User: A glutamate set among phenylalanines and leucines marks this site on a diguanylate phosphodiesterase from Paraglaciecola.

The target sequence is: MQVSHVNQDFSLDNVVPFFQPIMDLSNNTVWRYECLARLVNFNQPAFVPSEFLFLVDRRHSVARLTETIFNRSANYFRNLNVAWSVNASLEDMQDPEIIQFLRAQLYNYPSPQRVSIEVTVNNALENLAVFTEFATFCKSLNIGITLDHFDLHNDDLAQTLALPVDAIKISGNVMQGIEQNGVLHQSLLHLFQQASTRNINLIAEHIEQNSVLEAMKTLGFRYAQGFYLSEPLAKLE

The starting minibinder is: MDEEYEKLYDENQKLKKKFDRATKEERKEIAEKEAEVGKKMLKKIENGEVGDDDPLYKAYLQVIVERGKMTPEQLEKVIREYR

A model of the two together, with the target as the first chain:
């Protein structure tokens, strides 16, 4: 891809977390905030990583991005009674600098159990040794792991449920089709039973309309996230 | 104060939201629409018709123009790698 290089105009000072709530539908409170990287510029829409990371050398920027977002999120929530999560890439899970950074950030962090690292199901299942070592490390710090982007049609349910995680996000595309697919509905009920046995929280993500939210409540989903509920916010409240 | 540019900017914001929400099947068509709008905006900036030279926003427009040239498979790879 050929685009103008803007390295001198790009600054991590302008990369901040936005916060998207994951709602507890049983009491209409926020269960957790997902912290999402945004590049903010005066009078412009915030840019997402797939838009701004092309503008810089990706390998040099990815580790600094993860550290910046984690650090700023940890500081933001330090004295709040709120759970939060940040995303980690496959490269992050393997990077000794990231491992040491997380240990330093979390050693004296109040109530670390409220912190979760989000990784994709594909990165975990396709790199089990890397993921297992990373998960053991996270457990040693008393933080959780959330699997993101689980696709009921394509991902191995039994293998996914065997991973040492505390939450799984169900792909929004599957949620959008649930009203038209009775087989999908039955698969989700089986997923609920299996996740309950293993103490894994299930999160319905990418909820974009009321009909999907209501169907999800009827199925028994307790946690949900999506633009219908809230877009990512520059600040809480 | 270029009224056509302001309309293109508003359309760009709407298309960006659509792309951010898009399924795998929807991405190619939205990316092509984004690129069409982005090319028009870049032309106005390069011709001096908007007055302000924001290098970051100009570079973003170049990204969406190049994104419009990608296949659906290339788009999926980029989005997966840069989440």
């Amino acid at each position: 891809m050929q685009v103008s290089h803007v390295n001198q105009d790009f600054s991590l000072d302008n990369v901040v977390p936005f916060f998207q709530p994951i709602m507890d539908l049983s009491n209409n409170t926020v269960w957790r905030y997902e912290c999402l990287a945004r590049l903010v510029n005066f009078n412009q829409p915030a840019f997402v990583p797939s838009e701004f990371l092309f503008l810089v050398d990706r390998r040099h920027s990815v580790a600094r991005l993860t550290e910046t977002i984690f650090n700023r999120s940890a500081n933001y929530f330090r004295n709040l009674n709120v759970a939060w999560s940040v995303n980690a890439s496959l490269e992050d899970m393997q990077d000794p600098e990231i491992i040491q950074f997380l240990r330093a950030q979390l050693y004296n962090y109040p109530s670390p159990q409220r912190v979760s690292i989000e990784v994709t199901v594909n990165n975990a299942l396709e790199n089990l040794a890397v993921f297992t070592e990373f998960a053991t490390f996270c457990k040693s710090l008393n933080i959780g792991i959330t699997l993101d982007h689980f696709d009921l049609h394509n991902d191995d349910l039994a293998q996914t449920l065997a991973l040492p995680v505390d939450a799984i996000k169900i792909s929004g595309n599957v949620m959008q089709g649930i009203e038209q697919n009775g087989v999908l509905h039955q698969s989700l009920l089986h997923l609920f039973q299996q996740a309950s046995t293993r103490n894994i929280n299930l999160i319905a993500e990418h909820i974009e309309q009321n009909s999907v939210l209501e169907a999800m409540k009827t199925l028994g989903f307790r946690y949900a996230q999506g633009f219908y509920l809230s877009e990512p916010l520059a600040k809480l409240e | 104060m270029d009224e056509e540019y302001e309309k293109l900017y508003d359309e760009n914001q709407k298309l960006k939201k659509k792309f951010d929400r898009a399924t795998k099947e929807e991405r190619k068509e939205i990316a092509e629409k984004e690129a069409e709008v982005g090319k028009k905006m870049l032309k106005k900036i390069e011709n001096g018709e908007v007055g302000d030279d924001d290098p970051l926003y100009k570079a973003y427009l170049q990204v969406i123009v190049e994104r419009g040239k990608m296949t659906p498979e290339q788009l999926e790879k980029v989005i997966r790698e840069y989440r």

How do they meet?

Reply: The structures here are modeled, so every effect on binding is a prediction. The binder's third helix lies against target Phe47, Phe54 and Leu55, and its first and third helices form salt bridges to that glutamate, Glu51.

User: What do Asp20Lys, Leu56Trp, Arg67Thr and Glu81Asp do to the binder? Asp20 sits near target Glu51, which Arg67 pairs with. Leu56 touches target Leu39, Asn41 and Phe47, and Glu81 grazes target Arg58.

Reply: This design comes out far behind the start in the prediction, with no reliable pose. Losing the salt bridge or crowding position 56 could be responsible.

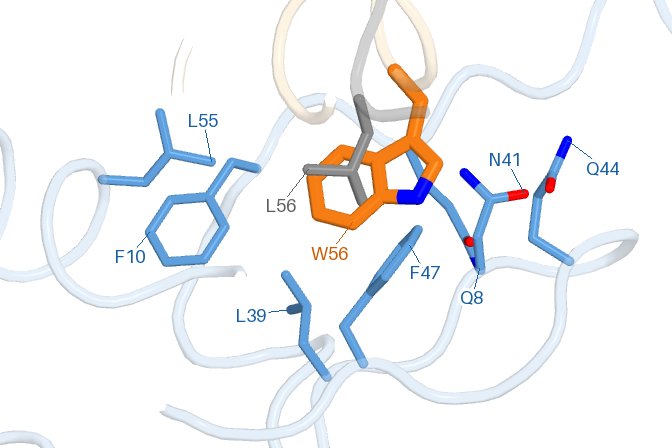
Leu56Trp near target Leu39, Asn41 and Phe47, with the old side chain gray, the new one orange and target residues blue. Throughout, dashed lines are the polar contacts of just the one model drawn; the text goes by what most predictions agree on, which may be fewer bonds.

User: What about Met70Tyr and Tyr82Lys? Met70 touches target Met1, and Tyr82 rests on target Ser50, Leu53, Phe54 and Arg58.

Reply: The calculation strongly disfavors them and cannot place the binder confidently. Lysine may be a poor substitute for a ring on that largely nonpolar patch.

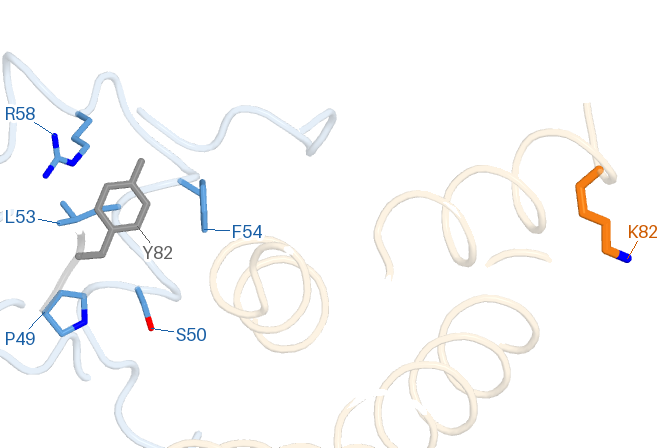
Tyr82Lys, laid onto the earlier pose, near target Leu53, Phe54 and Arg58.

User: And Lys17Tyr with Arg67His? Lys17 has no steady partner, while Arg67 pairs with target Glu51.

Reply: The predicted effect is strongly negative, and the pose is uncertain. Histidine, shorter and mostly neutral, probably cannot replace arginine's long polar reach.

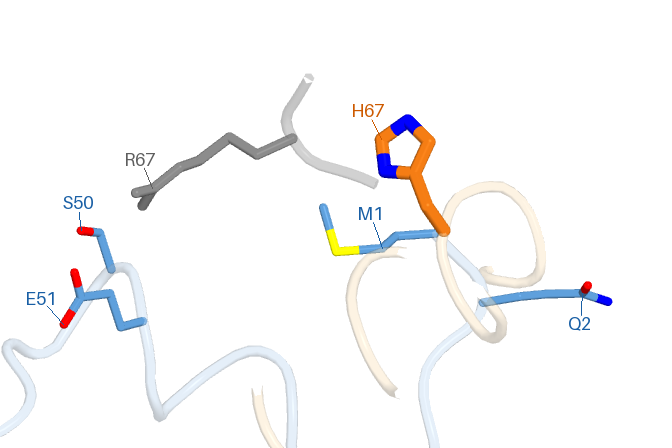
Arg67His, laid onto the earlier pose, near target Ser50 and Glu51.

User: How do Tyr60Phe and Glu66Thr fare? Tyr60 touches target Phe47 and Glu51; Glu66 touches target Met1 and Val3.

Reply: They fall far behind in the prediction, without a dependable pose. Threonine's branching may weaken the third helix, though neither change is isolated.

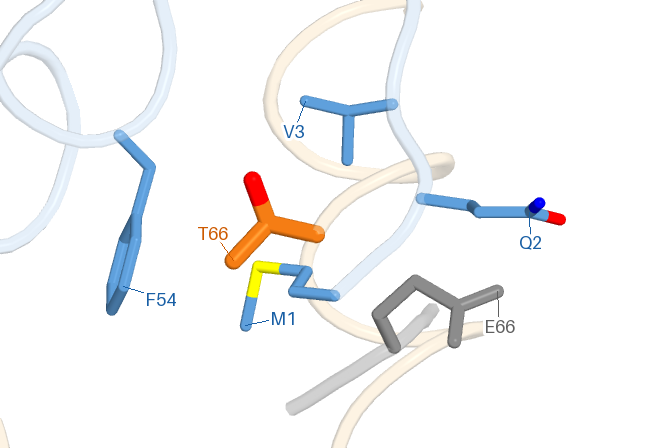
Glu66Thr, laid onto the earlier pose, near target Met1 and Val3.

User: Consider Lys16Arg, Tyr60Leu, Val78Leu and Arg80Tyr. Lys16 pairs with target Glu51, Tyr60 meets target Phe47 and Glu51, Val78 touches target Phe54, and Arg80 has no steady contact.

Reply: The calculation favors this, making it the best design so far. Arg16 keeps the salt bridge, lies against target Phe47 and hydrogen bonds to the backbone of target Ala46. Leu60 nestles among target Leu39, Phe47, Phe52 and Leu55. On the fourth helix, Leu78 adds target Ser50, and Tyr80 reaches target His149. Arginine's extra donors and leucine's nonpolar fit plausibly help, but the credit cannot be divided.

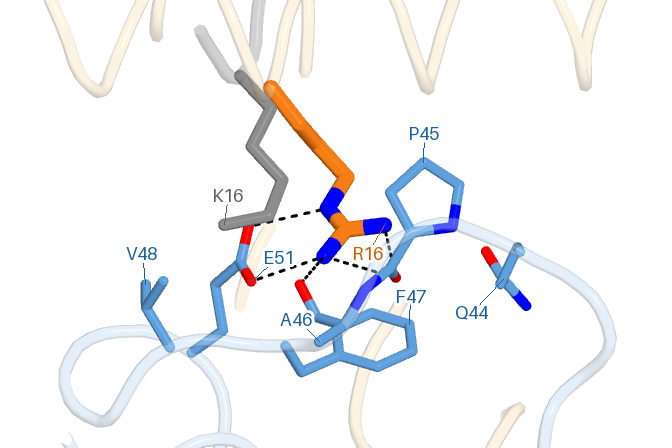
Lys16Arg beside target Ala46, Phe47 and Glu51.

User: From there, what about Glu34Gln and Leu56Glu? Glu34, on the second helix, is near target Glu51, and Leu56 now touches target Phe10.

Reply: The predicted effect is positive, and both changes carry forward. Gln34 only brushes target Glu51, while Glu56 lies against target Phe10 and Phe42. Relief of charge repulsion may explain the gain, despite a lost salt bridge between binder Arg21 and target Glu231.

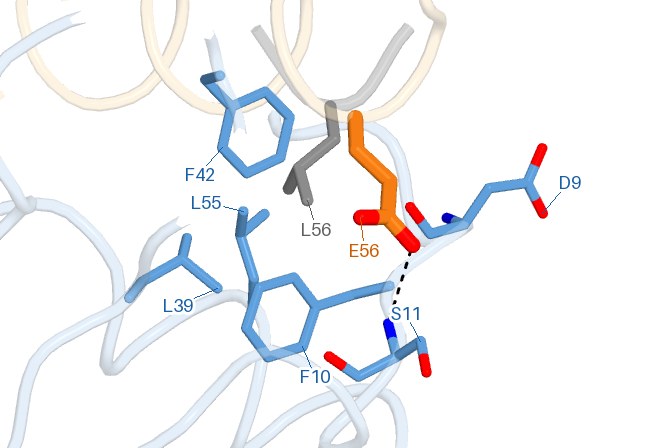
Leu56Glu beside target Phe10 and Phe42.

User: What of Arg16Ile and Tyr82Leu? Arg16 engages target Phe47, Glu51 and the backbone of Pro45 and Ala46. Tyr82 touches target Leu53 and Val62.

Reply: The pair comes out far behind the best design so far in the prediction, with no trustworthy pose. Isoleucine cannot make arginine's polar bonds, a likely cost.

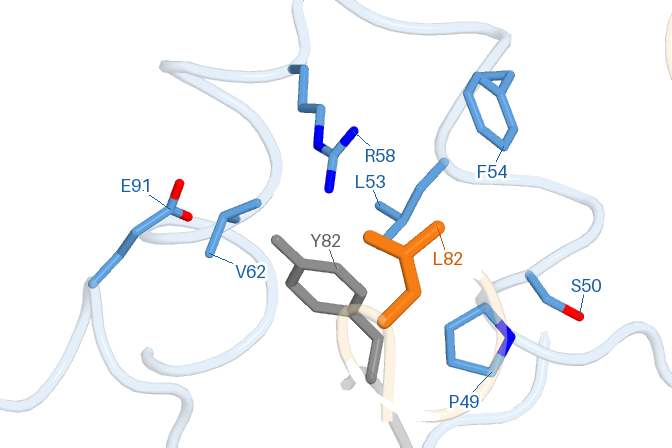
Tyr82Leu near target Leu53, Phe54 and Val62.

User: And Arg16Lys, Tyr57His, Leu60Pro and Glu66Pro? Arg16 holds that same backbone, Tyr57 touches target Phe42, Gln44 and Phe47, Leu60 fills the nonpolar cluster, and Glu66 meets target Val3.

Reply: These are heavily disfavored by the calculation, and no clear pose emerges. The prolines probably disrupt the third helix, so this says little about lysine.

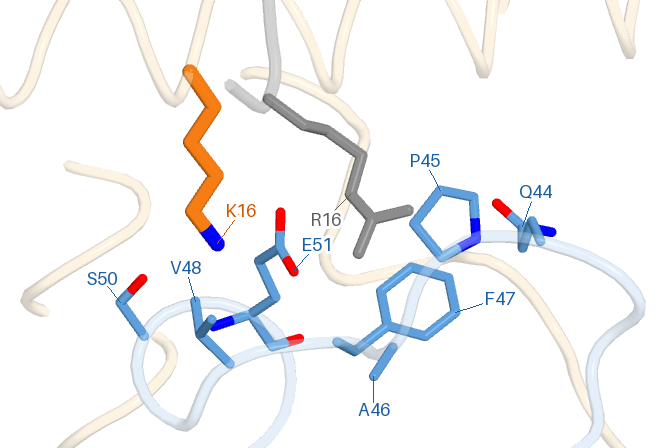
Arg16Lys, laid onto the earlier pose, near target Pro45, Ala46 and Glu51.

User: How about Val63Met and Arg67Tyr? Val63 touches target Glu51 and Leu55, and Arg67 now hydrogen bonds to target Ser50.

Reply: The predicted effect is large and negative. Met63 meets target Phe54 instead, while Tyr67 bonds to the backbone of target Ser50 and leans on Glu51. The new shapes may fit this target helix less well, though the contacts don't explain so large a drop.

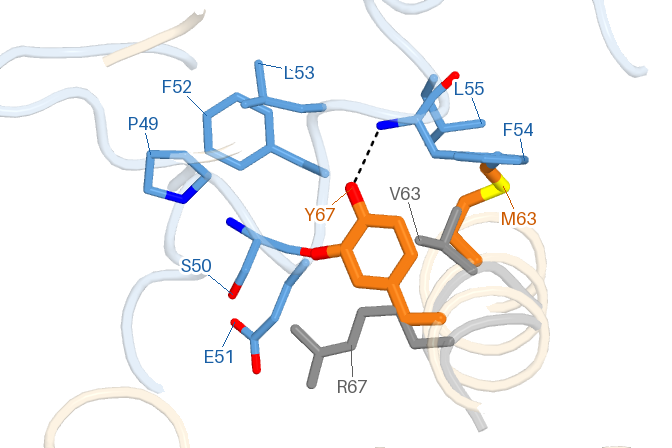
Val63Met and Arg67Tyr beside target Ser50, Glu51, Phe54 and Leu55.

User: What happens with Ala59Leu and Gln74Glu? Ala59 touches target Val6 and Leu55; Gln74 has no lasting contact.

Reply: This comes out ahead in the prediction and becomes the best design so far. Leu59 rests on target Leu55, Glu74 still lacks a partner, and binder Arg21 regains target Glu231. Leucine may bury more nonpolar surface, but the contacts give no clear explanation.

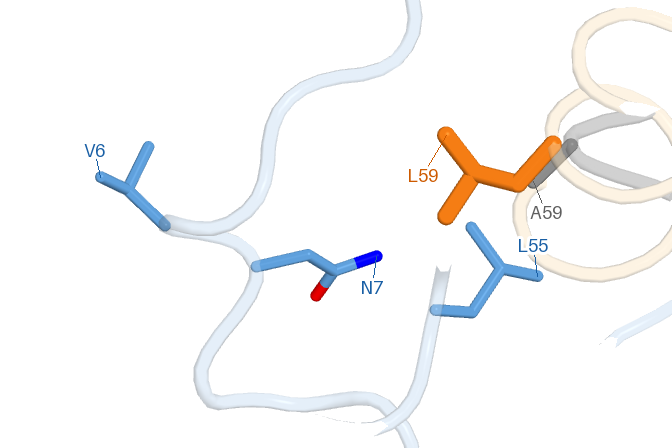
Ala59Leu near target Val6, Asn7 and Leu55.

User: Consider Asp20Glu, Glu56Tyr, Leu60Ile and Glu66Pro. Asp20 grazes target Val48, Glu56 touches target Phe10 and Phe42, Leu60 fills the cluster, and Glu66 contacts target Met1 and Gln2.

Reply: The calculation strongly disfavors this design. The binder shifts: Glu20 meets target Phe227, Tyr56 skims target Gln44, Pro66 touches target Phe54, and Ile60 has no steady contact. Proline and the branched isoleucine may unseat the third helix.

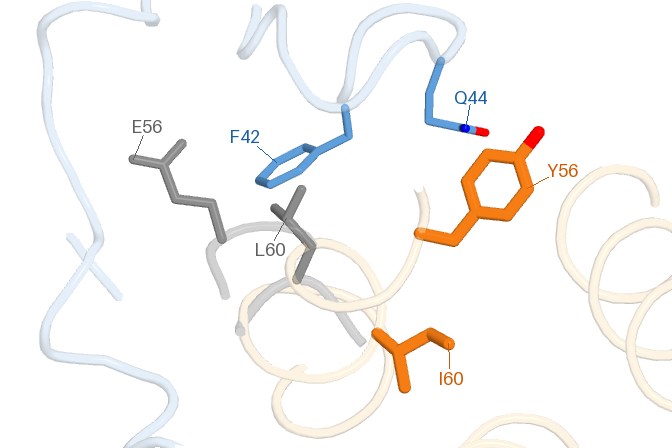
Leu60Ile and Glu56Tyr near target Phe42 and Gln44, with the old binder laid onto the new pose.

User: And Arg16Trp with Glu66Leu? Arg16 bonds to target Gln44, Pro45, Ala46 and Glu51, and Glu66 to the backbone of target Gln2.

Reply: They land far behind in the prediction, leaving the pose unresolved. Both replace charged groups with largely nonpolar ones, probably sacrificing those bonds.

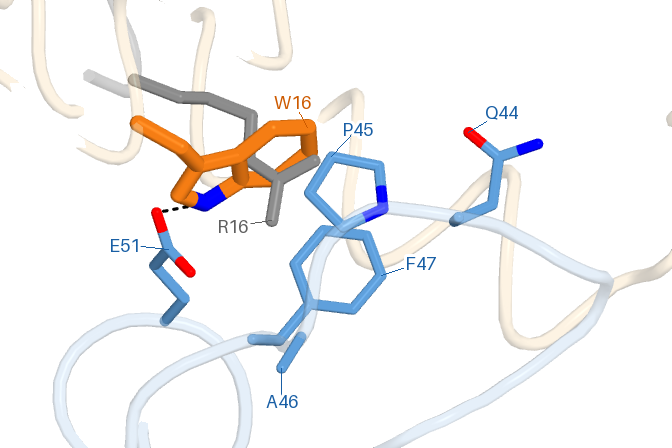
Arg16Trp near target Gln44, Phe47 and Glu51.

User: What about Tyr9Phe, Arg16Ile, Tyr57Pro and Glu81Gln? Tyr9 brushes target Asn43 and Gln44, Arg16 holds the same partners, Tyr57 touches target Phe42 and Phe47, and Glu81 hydrogen bonds to target Asn123.

Reply: The predicted effect is sharply negative, with no reliable placement. Losing arginine and putting proline in a helix are both plausible causes.

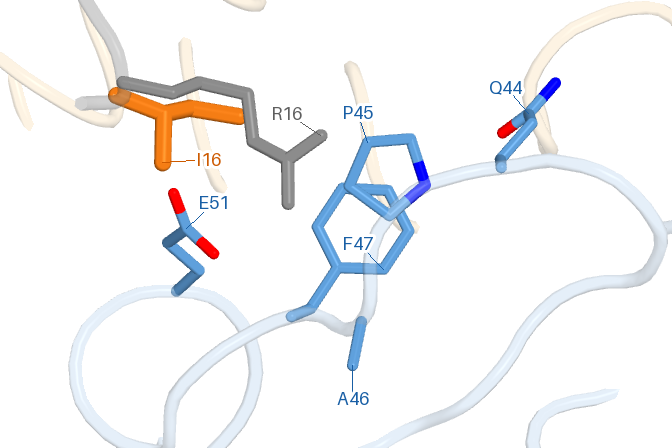
Arg16Ile near target Pro45, Ala46 and Glu51.

User: How do Arg16Phe, Asp20Gln, Tyr57Leu and Leu59Ala fare? The old residues' target partners include Glu51, Val48, Phe42 and Leu55, respectively.

Reply: The calculation disfavors them by a wide margin and finds no convincing pose. Phenylalanine cannot form a salt bridge, and smaller side chains at 57 and 59 may loosen the packing.

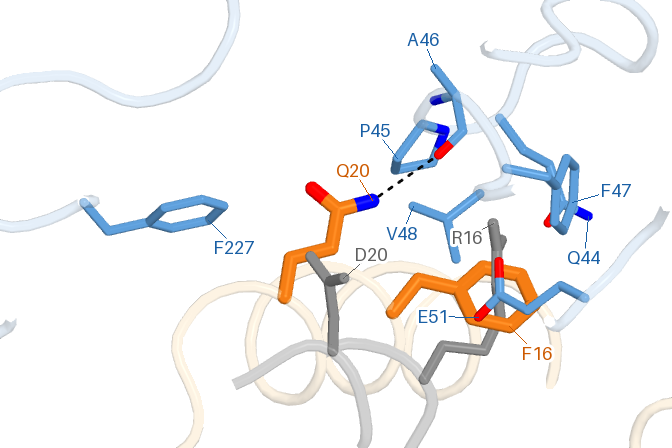
Arg16Phe and Asp20Gln near target Phe47, Val48 and Glu51.

User: And Arg16Tyr, Glu56Ile, Leu78Val and Tyr80Lys? Arg16 pairs with target Glu51, Glu56 meets target Phe10 and Phe42, Leu78 covers target Ser50, Leu53 and Phe54, and Tyr80 touches target His149.

Reply: This design trails far behind in the prediction, its pose uncertain. Arginine's loss is again a suspect, though it is never the only change.

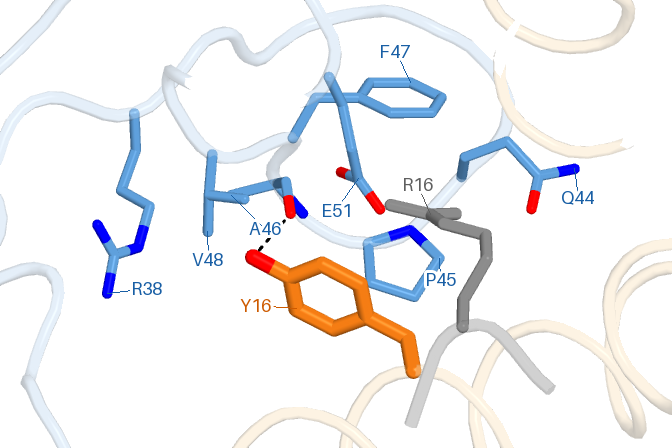
Arg16Tyr near target Ala46, Phe47 and Glu51.

User: What of Gln62Leu, Val63Tyr, Tyr80Gly and Tyr82Gln? Gln62 grazes target Val3, Val63 touches target Glu51 and Leu55, Tyr80 meets target His149, and Tyr82 rests on target Leu53 and Ser89.

Reply: The predicted effect is negative. Leu62 reaches target Met1, Tyr63 trades target Leu55 for Phe54, and Gln82 moves to target His149, which Gly80 hardly reaches. Binder Arg67 loses target Ser50, and binder Arg83 loses salt bridges to target Glu34 and Glu118, suggesting a less well seated tail.

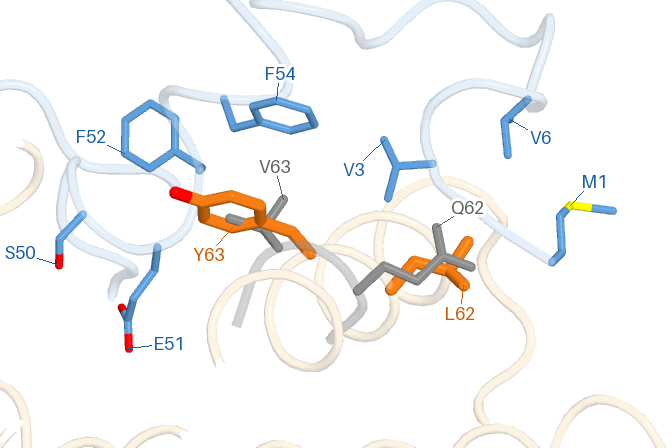
Val63Tyr and Gln62Leu near target Met1, Glu51 and Phe54.

User: How about Tyr57Trp and Leu60Tyr? Both old residues touch target Phe42 and Phe47, and Leu60 also meets target Leu39, Phe52 and Leu55.

Reply: The calculation disfavors the pair. The pose shifts, Trp57 only skims target Gln44, and Tyr60 touches target Phe47 and hydrogen bonds to target Glu51. The larger rings probably fit the cluster poorly.

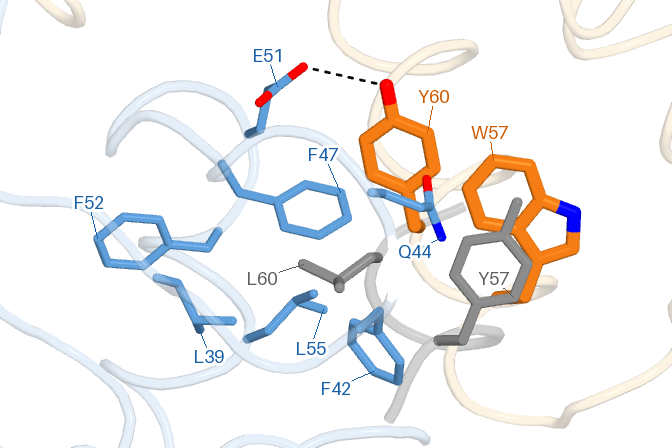
Leu60Tyr and Tyr57Trp near target Gln44, Phe47 and Glu51.

User: Which design is best overall?

Reply: The one carrying Lys16Arg, Glu34Gln, Leu56Glu, Ala59Leu, Tyr60Leu, Gln74Glu, Val78Leu and Arg80Tyr comes out far ahead of the start in the prediction, with a confidently modeled interface.

Its sequence is: MDEEYEKLYDENQKLRKKFDRATKEERKEIAEKQAEVGKKMLKKIENGEVGDDDPEYKLLLQVIVERGKMTPEELEKLIYEYR

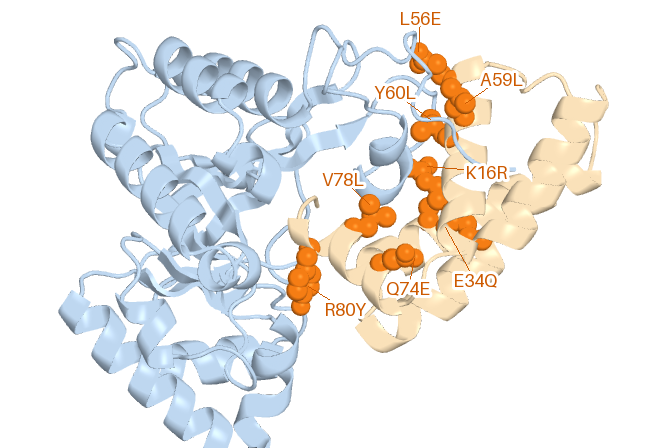
The final complex, with the target pale blue, the binder pale orange and side chains that differ from the start as orange spheres.

User: What does this target want from a binder?

Reply: The predictions favor arginine at binder position 16, joining target Glu51 to the loop from Gln44 to Phe47, and a neutral residue at nearby binder position 34. On the third helix, they favor Leu60 and Tyr57 against the cluster around target Phe42 and Phe47, with Leu59 and a compact Val63 on target Leu55. Long polar Glu66 and Arg67 supply hydrogen bonds. Farther along, Leu78 and Tyr82 cover target Leu53, Tyr80 meets target His149, and Arg83 pairs with target Glu34, Glu118, Asp148 and Glu205.

Because the changes come in groups, each preference is an inference. The predictions argue against nonpolar or aromatic residues at binder position 16, prolines in the third helix, bulkier side chains at 57, 60 or 63, and giving up Arg67 or Tyr82.